# Reading a Minibinder's Interface with Ribosome-Binding Factor A

A lone tyrosine stood out at the binding site on ribosome-binding factor A from Bacillota, carried on a loop just ahead of a helix rich in leucine and isoleucine. The site also took in a pair of methionines and several strand residues. Facing them were two helices of a 70-residue minibinder.

Target sequence: MEFSRLARISEELKREISDIIRNELKDPRVPMMTSVTKVEITNDLKYAKVYVSVLGDEDTVKNAFDGLNSAAGFVRKEVGSRIRLRYTPQIIFVRDTSIEYGAHISKLLHDINTNKPEHEEQ

Starting binder sequence: SSYAENQREIRRLQKMIRGYKKAIKILRPMLKAAIADGNEEDTERSSSAIDIFYDFISNARNEIRKLRAQ

Structure prediction before any mutation:
Amino acid sequence: MEFSRLARISEELKREISDIIRNELKDPRVPMMTSVTKVEITNDLKYAKVYVSVLGDEDTVKNAFDGLNSAAGFVRKEVGSRIRLRYTPQIIFVRDTSIEYGAHISKLLHDINTNKPEHEEQ
Amino acid sequence: SSYAENQREIRRLQKMIRGYKKAIKILRPMLKAAIADGNEEDTERSSSAIDIFYDFISNARNEIRKLRAQ
């Protein structure tokens, strides 16, 4: 498979999987603040690594990936109905921690996640 | 009532959007500095984080629209 076709398929998968997670997945463990950041597929199209960032504390992130992993079959089925591939790859969800790389950003994310609005602090 | 519940959720989402905007405000100068320094790793991290926060804002705005249509 040509690398340019693989790149196009990866981008289509990213768009469609993002839409499926946002609009079709009804698992309450997966929070609204979930973002698909990258999709990497193997050359044989057997596996797609779907990198996902989830905003929340460790329990929230853990529950989100439990929900995502339990929905992998549903997501694969939806992908198969939306993208014409000879073989729909198996979906593997991988945590992306890009938003957590700095202590200052980590502090801000914690305040957002604990629902700590500026006006309620006194 | 479902109206009152929706209004509370809208306000919560608006607060989250404000927080995500603050994160982007912190990240933009970090990205600019990383680019100027030629630090490819920090450029990628900062750029990815900004994109993720914009996606979160979009998700929150879409949910607000849904709640207002109910």
């Amino acid at each position: 498979m040509e690398f340019s076709r693989l790149a196009r398929i990866s981008e289509e998968l990213k768009r469609e999987i993002s839409d499926i997670i946002r609009n079709e997945l009804k698992d309450p463990r997966v929070p609204m603040m979930t973002s698909v950041t990258k999709v990497e597929i193997t050359n044989d199209l057997k596996y797609a690594k779907v990198y996902v960032s989830v905003l929340g504390d460790e329990d929230t992130v853990k529950n989100a990936f439990d929900g995502l992993n339990s929905a992998a079959g549903f997501v694969r089925k939806e992908v198969g109905s939306r993208i014409r591939l000879r073989y729909t790859p198996q979906i593997i969800f991988v945590r992306d921690t890009s938003i957590e790389y700095g202590a200052h950003i980590s502090k801000l994310l914690h305040d957002i996640n604990t629902n700590k609005p500026e006006h309620e602090e006194q | 009532s479902s109206y009152a519940e929706n209004q509370r959720e809208i306000r919560r989402l608006q607060k989250m959007i404000r927080g995500y905007k603050k994160a982007i405000k912190i990240l933009r100068p970090m990205l600019k500095a990383a680019i100027a320094d030629g630090n490819e790793e920090d450029t990628e991290r900062s750029s990815s984080a900004i994109d993720i926060f914009y996606d979160f804002i979009s998700n929150a705005r879409n949910e607000i629209r849904k709640l207002r249509a109910q």

All the structures and changes in binding here came from computational prediction, and none was measured at the bench. Each trial made one replacement in the parent sequence, meaning the best design up to that point, and was judged against it.

## The first helix's edge and the methionine loop

The first trial put arginine in place of the binder's Lys15, and computed binding stayed about level. Neither side chain kept a steady contact with the target from this spot on the first helix, so there was apparently little to gain or lose. Lysine stayed.

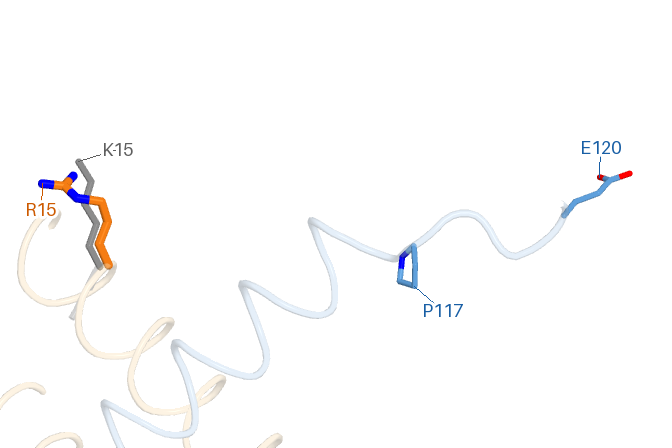
Arginine (orange) in place of the binder's Lys15 (gray), with target residues Pro117 and Glu120 in blue. Only one of the repeated predictions is pictured each time, with dashes for its possible hydrogen bonds; a bond that most other predictions lack is treated as absent in the text.

With isoleucine in place of Asn59, on the second helix, the binder was predicted to bind far more tightly. The asparagine had hydrogen-bonded to the target's Arg22 and to the backbone of its Met32, while also resting against that methionine. Isoleucine gave up the hydrogen bonds and packed against target Arg22, Met32 and Met33, and the binder's Leu13 lost touch with Met32.

Why might that trade pay? Methionines and the stem of an arginine offer a largely nonpolar surface, which probably suited a hydrocarbon better than an amide that could bond just as readily with water. Ile59 entered the parent sequence.

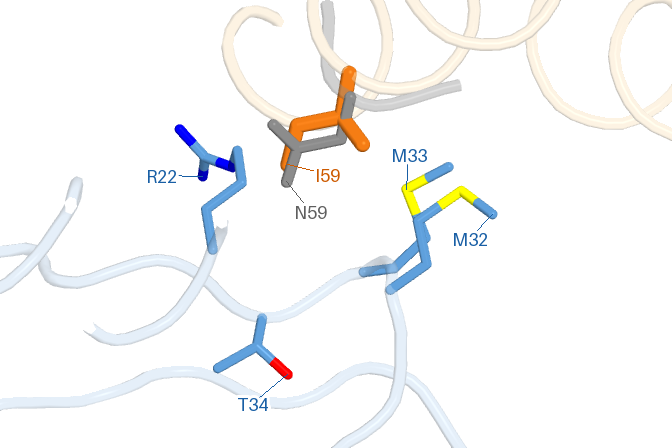
Isoleucine in place of the binder's Asn59, with target Arg22, Met32, Met33 and Thr34.

On this new parent sequence, arginine in place of Lys15 left computed binding essentially unchanged. The arginine now reached the target's Pro117, while elsewhere a salt bridge between binder Glu44 and target Lys38 disappeared. The replacement was dropped.

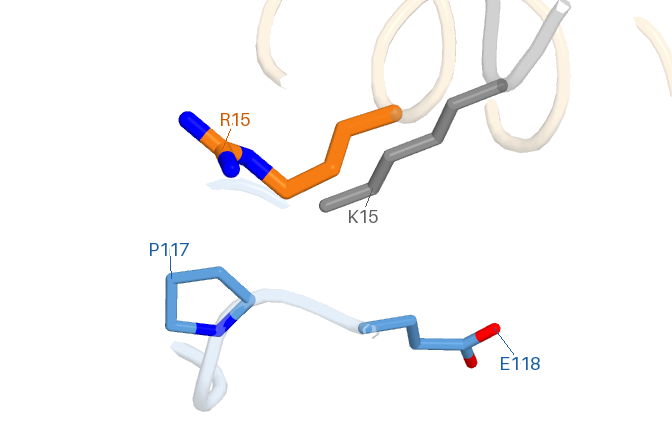
Arginine in place of the binder's Lys15, with target Pro117 and Glu118.

Next came valine in place of Ile59, and this variant was expected to be a weaker binder. Valine touched the same target residues, Arg22, Met32 and Met33, so its partners alone did not explain the decline. Being one carbon smaller, it may have filled the space less completely. Isoleucine was retained.

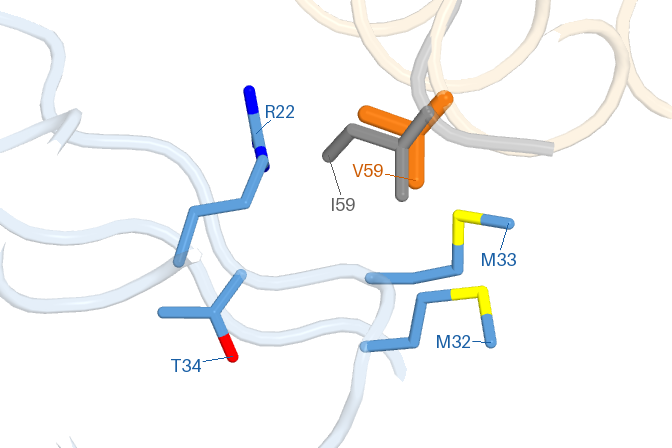
Valine in place of the binder's Ile59, with target Arg22, Met32, Met33 and Thr34.

## The target's helix, tyrosine loop and strands

Leucine in place of the binder's Ile26 made little difference to computed binding. From the first helix, isoleucine had lain against His104, Ile105 and Leu108 on the target's helix, whereas leucine met only Ile105. The narrower footprint seemed to be tolerated, but the parent sequence kept Ile26.

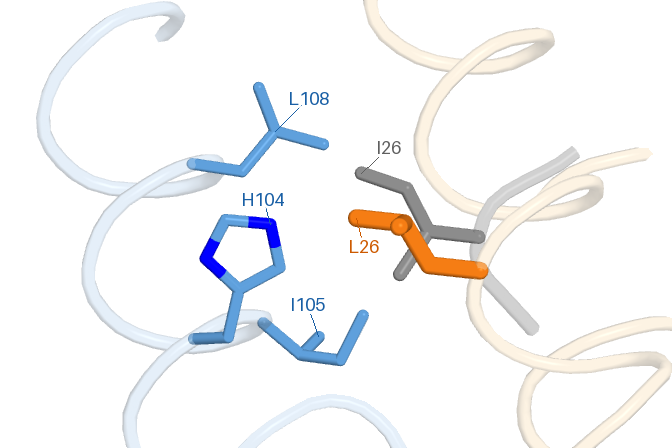
Leucine in place of the binder's Ile26, with target His104, Ile105 and Leu108.

Over on the second helix, glutamine in place of Ala49 gave a design predicted to bind about as tightly as before. Alanine had simply rested on the target's Ile99. Glutamine packed against target Ser98 and Ile99 and hydrogen-bonded to the backbone at Ser98, Ile99 and Tyr101, the tyrosine we began with. However, binder Met30 parted from Tyr101, and binder Glu44 lost its salt bridge to target Lys38. Gains and losses may have cancelled, and alanine stayed.

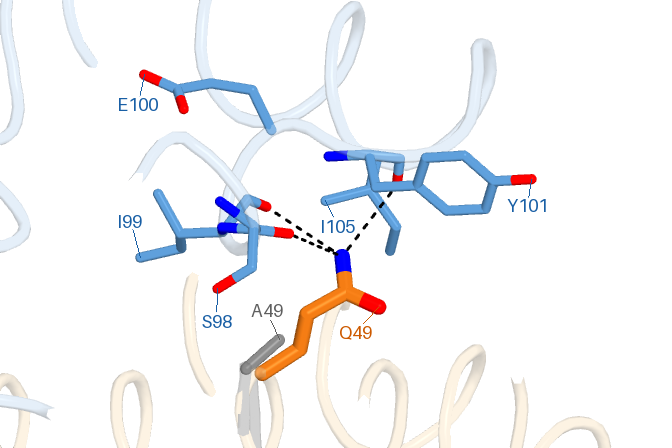
Glutamine in place of the binder's Ala49, with target Ser98, Ile99, Glu100, Tyr101 and Ile105.

One position earlier, threonine went in place of Ser48, and computed binding went up. Serine had offered a hydrogen bond to the target's Ser98. Threonine instead nestled against both that residue and Thr37, on a target strand. Its extra methyl group plausibly helped cover the surface between loop and strand. Thr48 was carried forward.

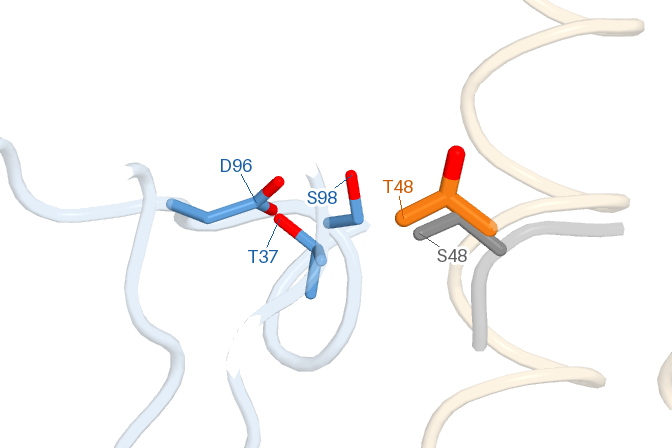
Threonine in place of the binder's Ser48, with target Thr37, Asp96 and Ser98.

The design with serine in place of Ala49 was expected to be neither a stronger nor a weaker binder. Alanine's packing against target Ser98 and Ile99 gave way to hydrogen bonds with their backbone. A hydroxyl must shed water to make such bonds, which could explain the even exchange. Ala49 remained.

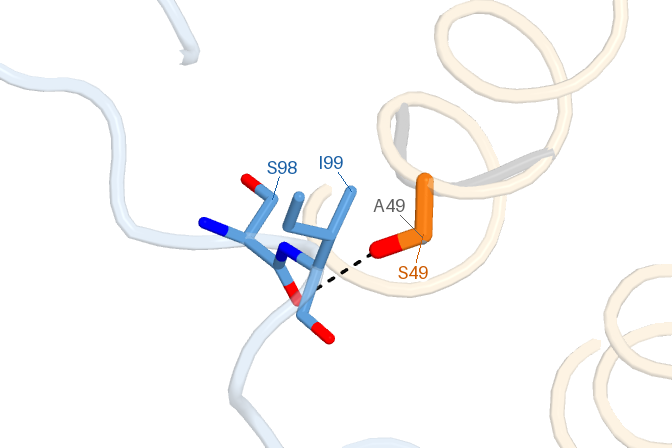
Serine in place of the binder's Ala49, with target Ser98 and Ile99.

With glutamate in place of Asp42, early in the binder's second helix, computed binding held steady. Both acids touched the target's Tyr101 and hydrogen-bonded to it, so the extra length seemed to add nothing. Meanwhile, binder Leu27 switched from target Ile105 to Tyr101. The parent sequence was left alone.

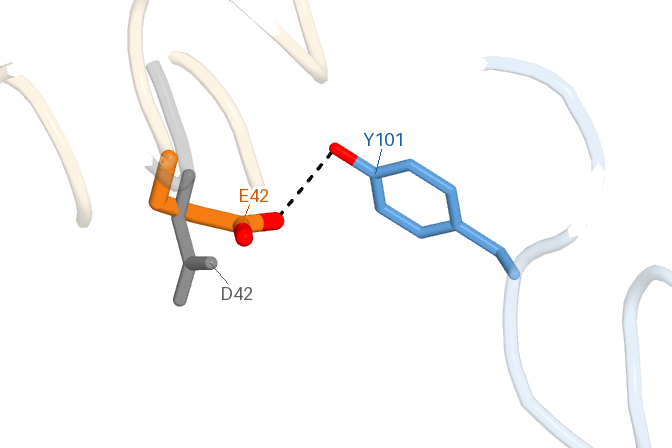
Glutamate in place of the binder's Asp42, with target Tyr101.

Threonine in place of Ile52 produced a binder predicted to bind more tightly. From the middle of the second helix, isoleucine had touched the target's Thr37, Ser53 and Ile99, and threonine kept only Ile99. The contacts, then, did not account for the gain. One possibility is that the hydroxyl-bearing strand residues were poor neighbours for a bulky hydrocarbon, and that a smaller, partly polar side chain sat there more comfortably. Thr52 joined the parent sequence.

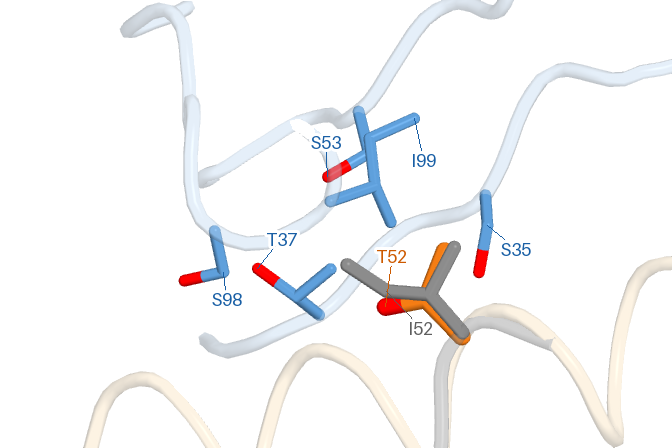
Threonine in place of the binder's Ile52, with target Ser35, Thr37, Ser53, Ser98 and Ile99.

## The polar rim

Toward the end of the binder's second helix, arginine in place of Asn62 had no clear effect on computed binding. Asparagine had made no lasting contact. Arginine formed a hydrogen bond to the target's Asn23, but also brought its positive charge close to target Arg22, and repulsion may have offset the new bond. Asn62 stayed.

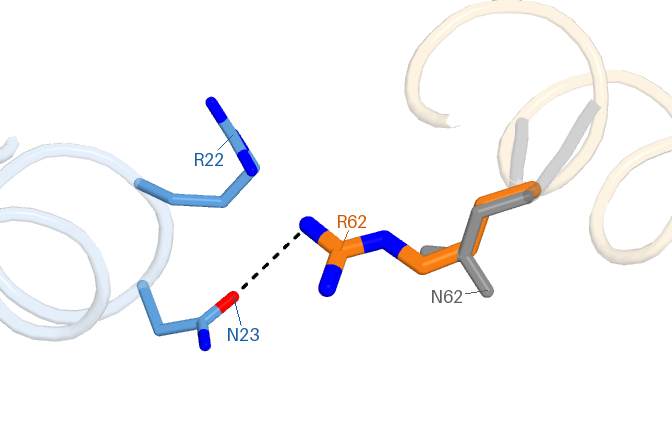
Arginine in place of the binder's Asn62, with target Arg22 and Asn23.

Arginine in place of Lys15 was then tried on the current parent sequence, and the variant was predicted to bind about equally well. Here lysine leaned on the target's Asn115, which arginine only grazed. That contact seemed to matter little, and lysine was kept.

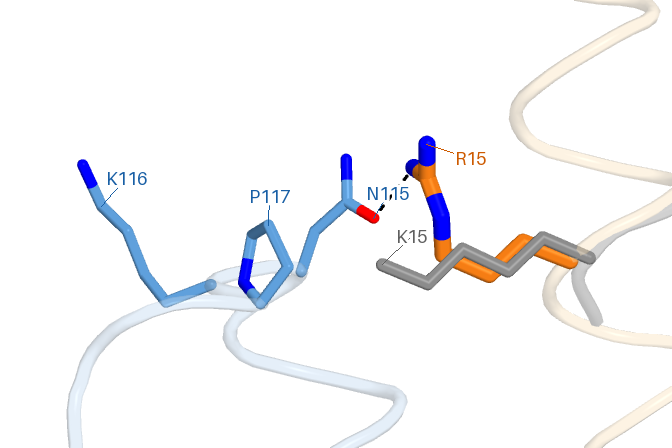
Arginine in place of the binder's Lys15, with target Asn115, Lys116 and Pro117.

## The nonpolar centre and its borders

With phenylalanine in place of Tyr20, on the first helix, the design was expected to be a stronger binder. Both rings sat against the target's Met33, Leu55 and Ile112. Notice that all those side chains are nonpolar: removing the hydroxyl probably spared the cost of burying a polar group among them. The gain came even though binder Asp42 lost its hydrogen bond to target Tyr101. Phe20 was adopted.

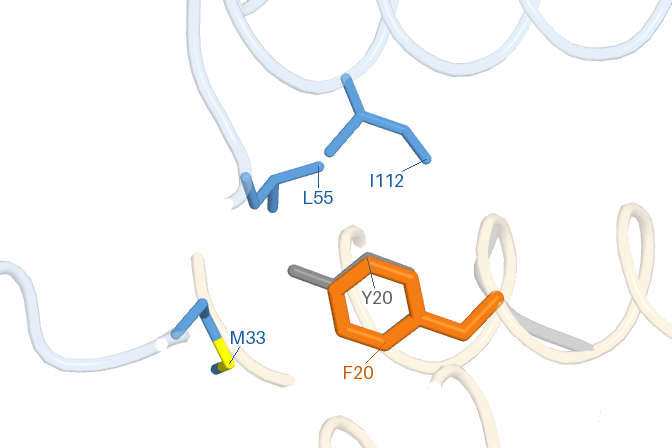
Phenylalanine in place of the binder's Tyr20, with target Met33, Leu55 and Ile112.

When lysine went in place of Ala49, computed binding went down sharply. Lysine preserved alanine's contacts with target Ser98 and Ile99, reached Tyr101 and hydrogen-bonded to the Ser98 backbone. Around it, though, binder Arg45 came away from target Tyr101, and binder Thr48 from target Ser98.

Recall that glutamine had been tolerated here, albeit in an earlier parent sequence, so size alone was an unlikely explanation. A long, positively charged side chain, partly buried and one turn from the binder's own Arg45, may have been what disturbed the fit. Alanine was retained.

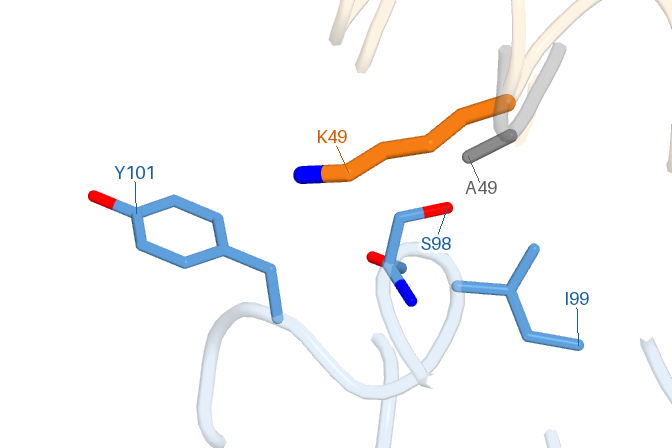
Lysine in place of the binder's Ala49, with target Ser98, Ile99 and Tyr101.

A turn further along the second helix, leucine in place of Phe53 left computed binding much where it was. The ring had pressed against target Ile99, Ile105 and Leu109, while leucine merely brushed Ile99 and Leu109. The binder's Phe20 picked up a contact with Leu109, perhaps compensating for the smaller neighbour. Phe53 stayed.

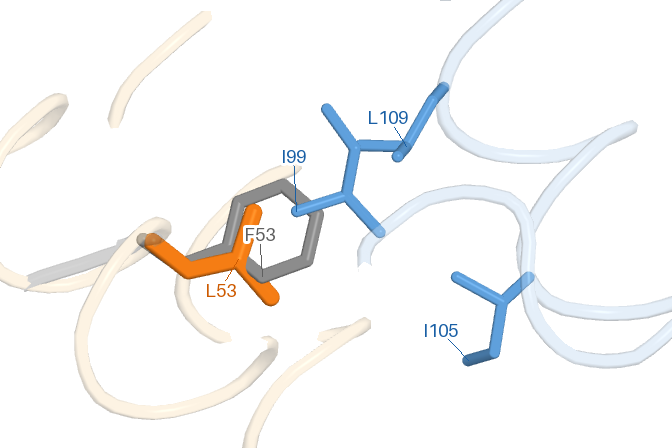
Leucine in place of the binder's Phe53, with target Ile99, Ile105 and Leu109.

Back on the first helix, arginine in place of the binder's Lys22 gave a variant expected to bind much like the parent sequence. Both side chains lay against the target's Leu108, but only lysine formed a salt bridge with target Glu118, suggesting that this bridge contributed little. The replacement was not kept.

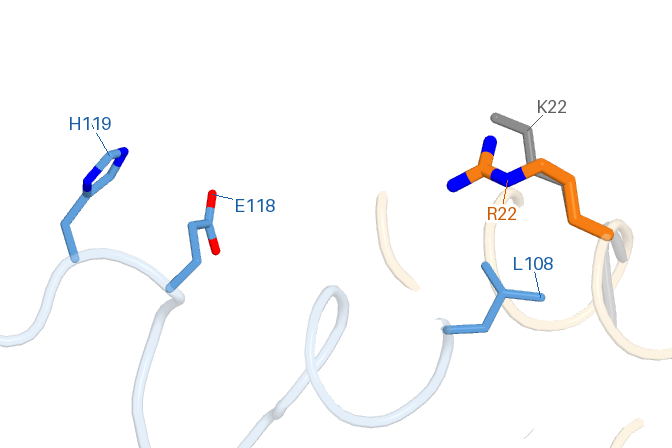
Arginine in place of the binder's Lys22, with target Leu108, Glu118 and His119.

## The whole interface

The best design overall carried phenylalanine in place of Tyr20, threonine in place of both Ser48 and Ile52, and isoleucine in place of Asn59. It was predicted to bind far more tightly than the starting design, and its interface was modelled with confidence.

Final binder sequence: SSYAENQREIRRLQKMIRGFKKAIKILRPMLKAAIADGNEEDTERSSTAIDTFYDFISIARNEIRKLRAQ

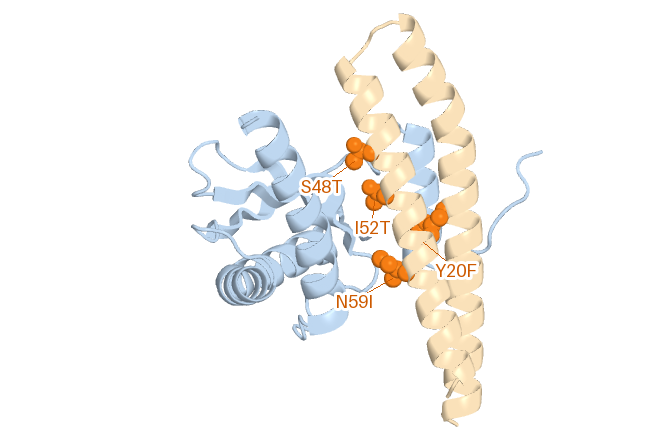
The final complex, with the target in pale blue, the binder in pale orange and the side chains that differ from the start as orange spheres.

So what did this target want from a binder? The predictions favored nonpolar side chains facing its methionines: isoleucine over valine or asparagine at binder position 59, and phenylalanine over tyrosine at 20. Where the target's strands met its Ser98 and Ile99 loop, they favored compact, partly polar threonines at binder positions 48 and 52. Binder Phe56 and the salt bridge from binder Asp55 to target Arg22 also belonged to the modelled interface, though neither was varied.

Binder positions 26 and 53 accepted leucine as an alternative hydrophobic residue, and position 49 accepted alanine, serine or glutamine, with lysine there the clearest thing to avoid. Extra hydrogen bonds and arginines along the rim brought no clear predicted benefit. The predictions instead favored matching each side chain's size and polarity to the patch of target it covered.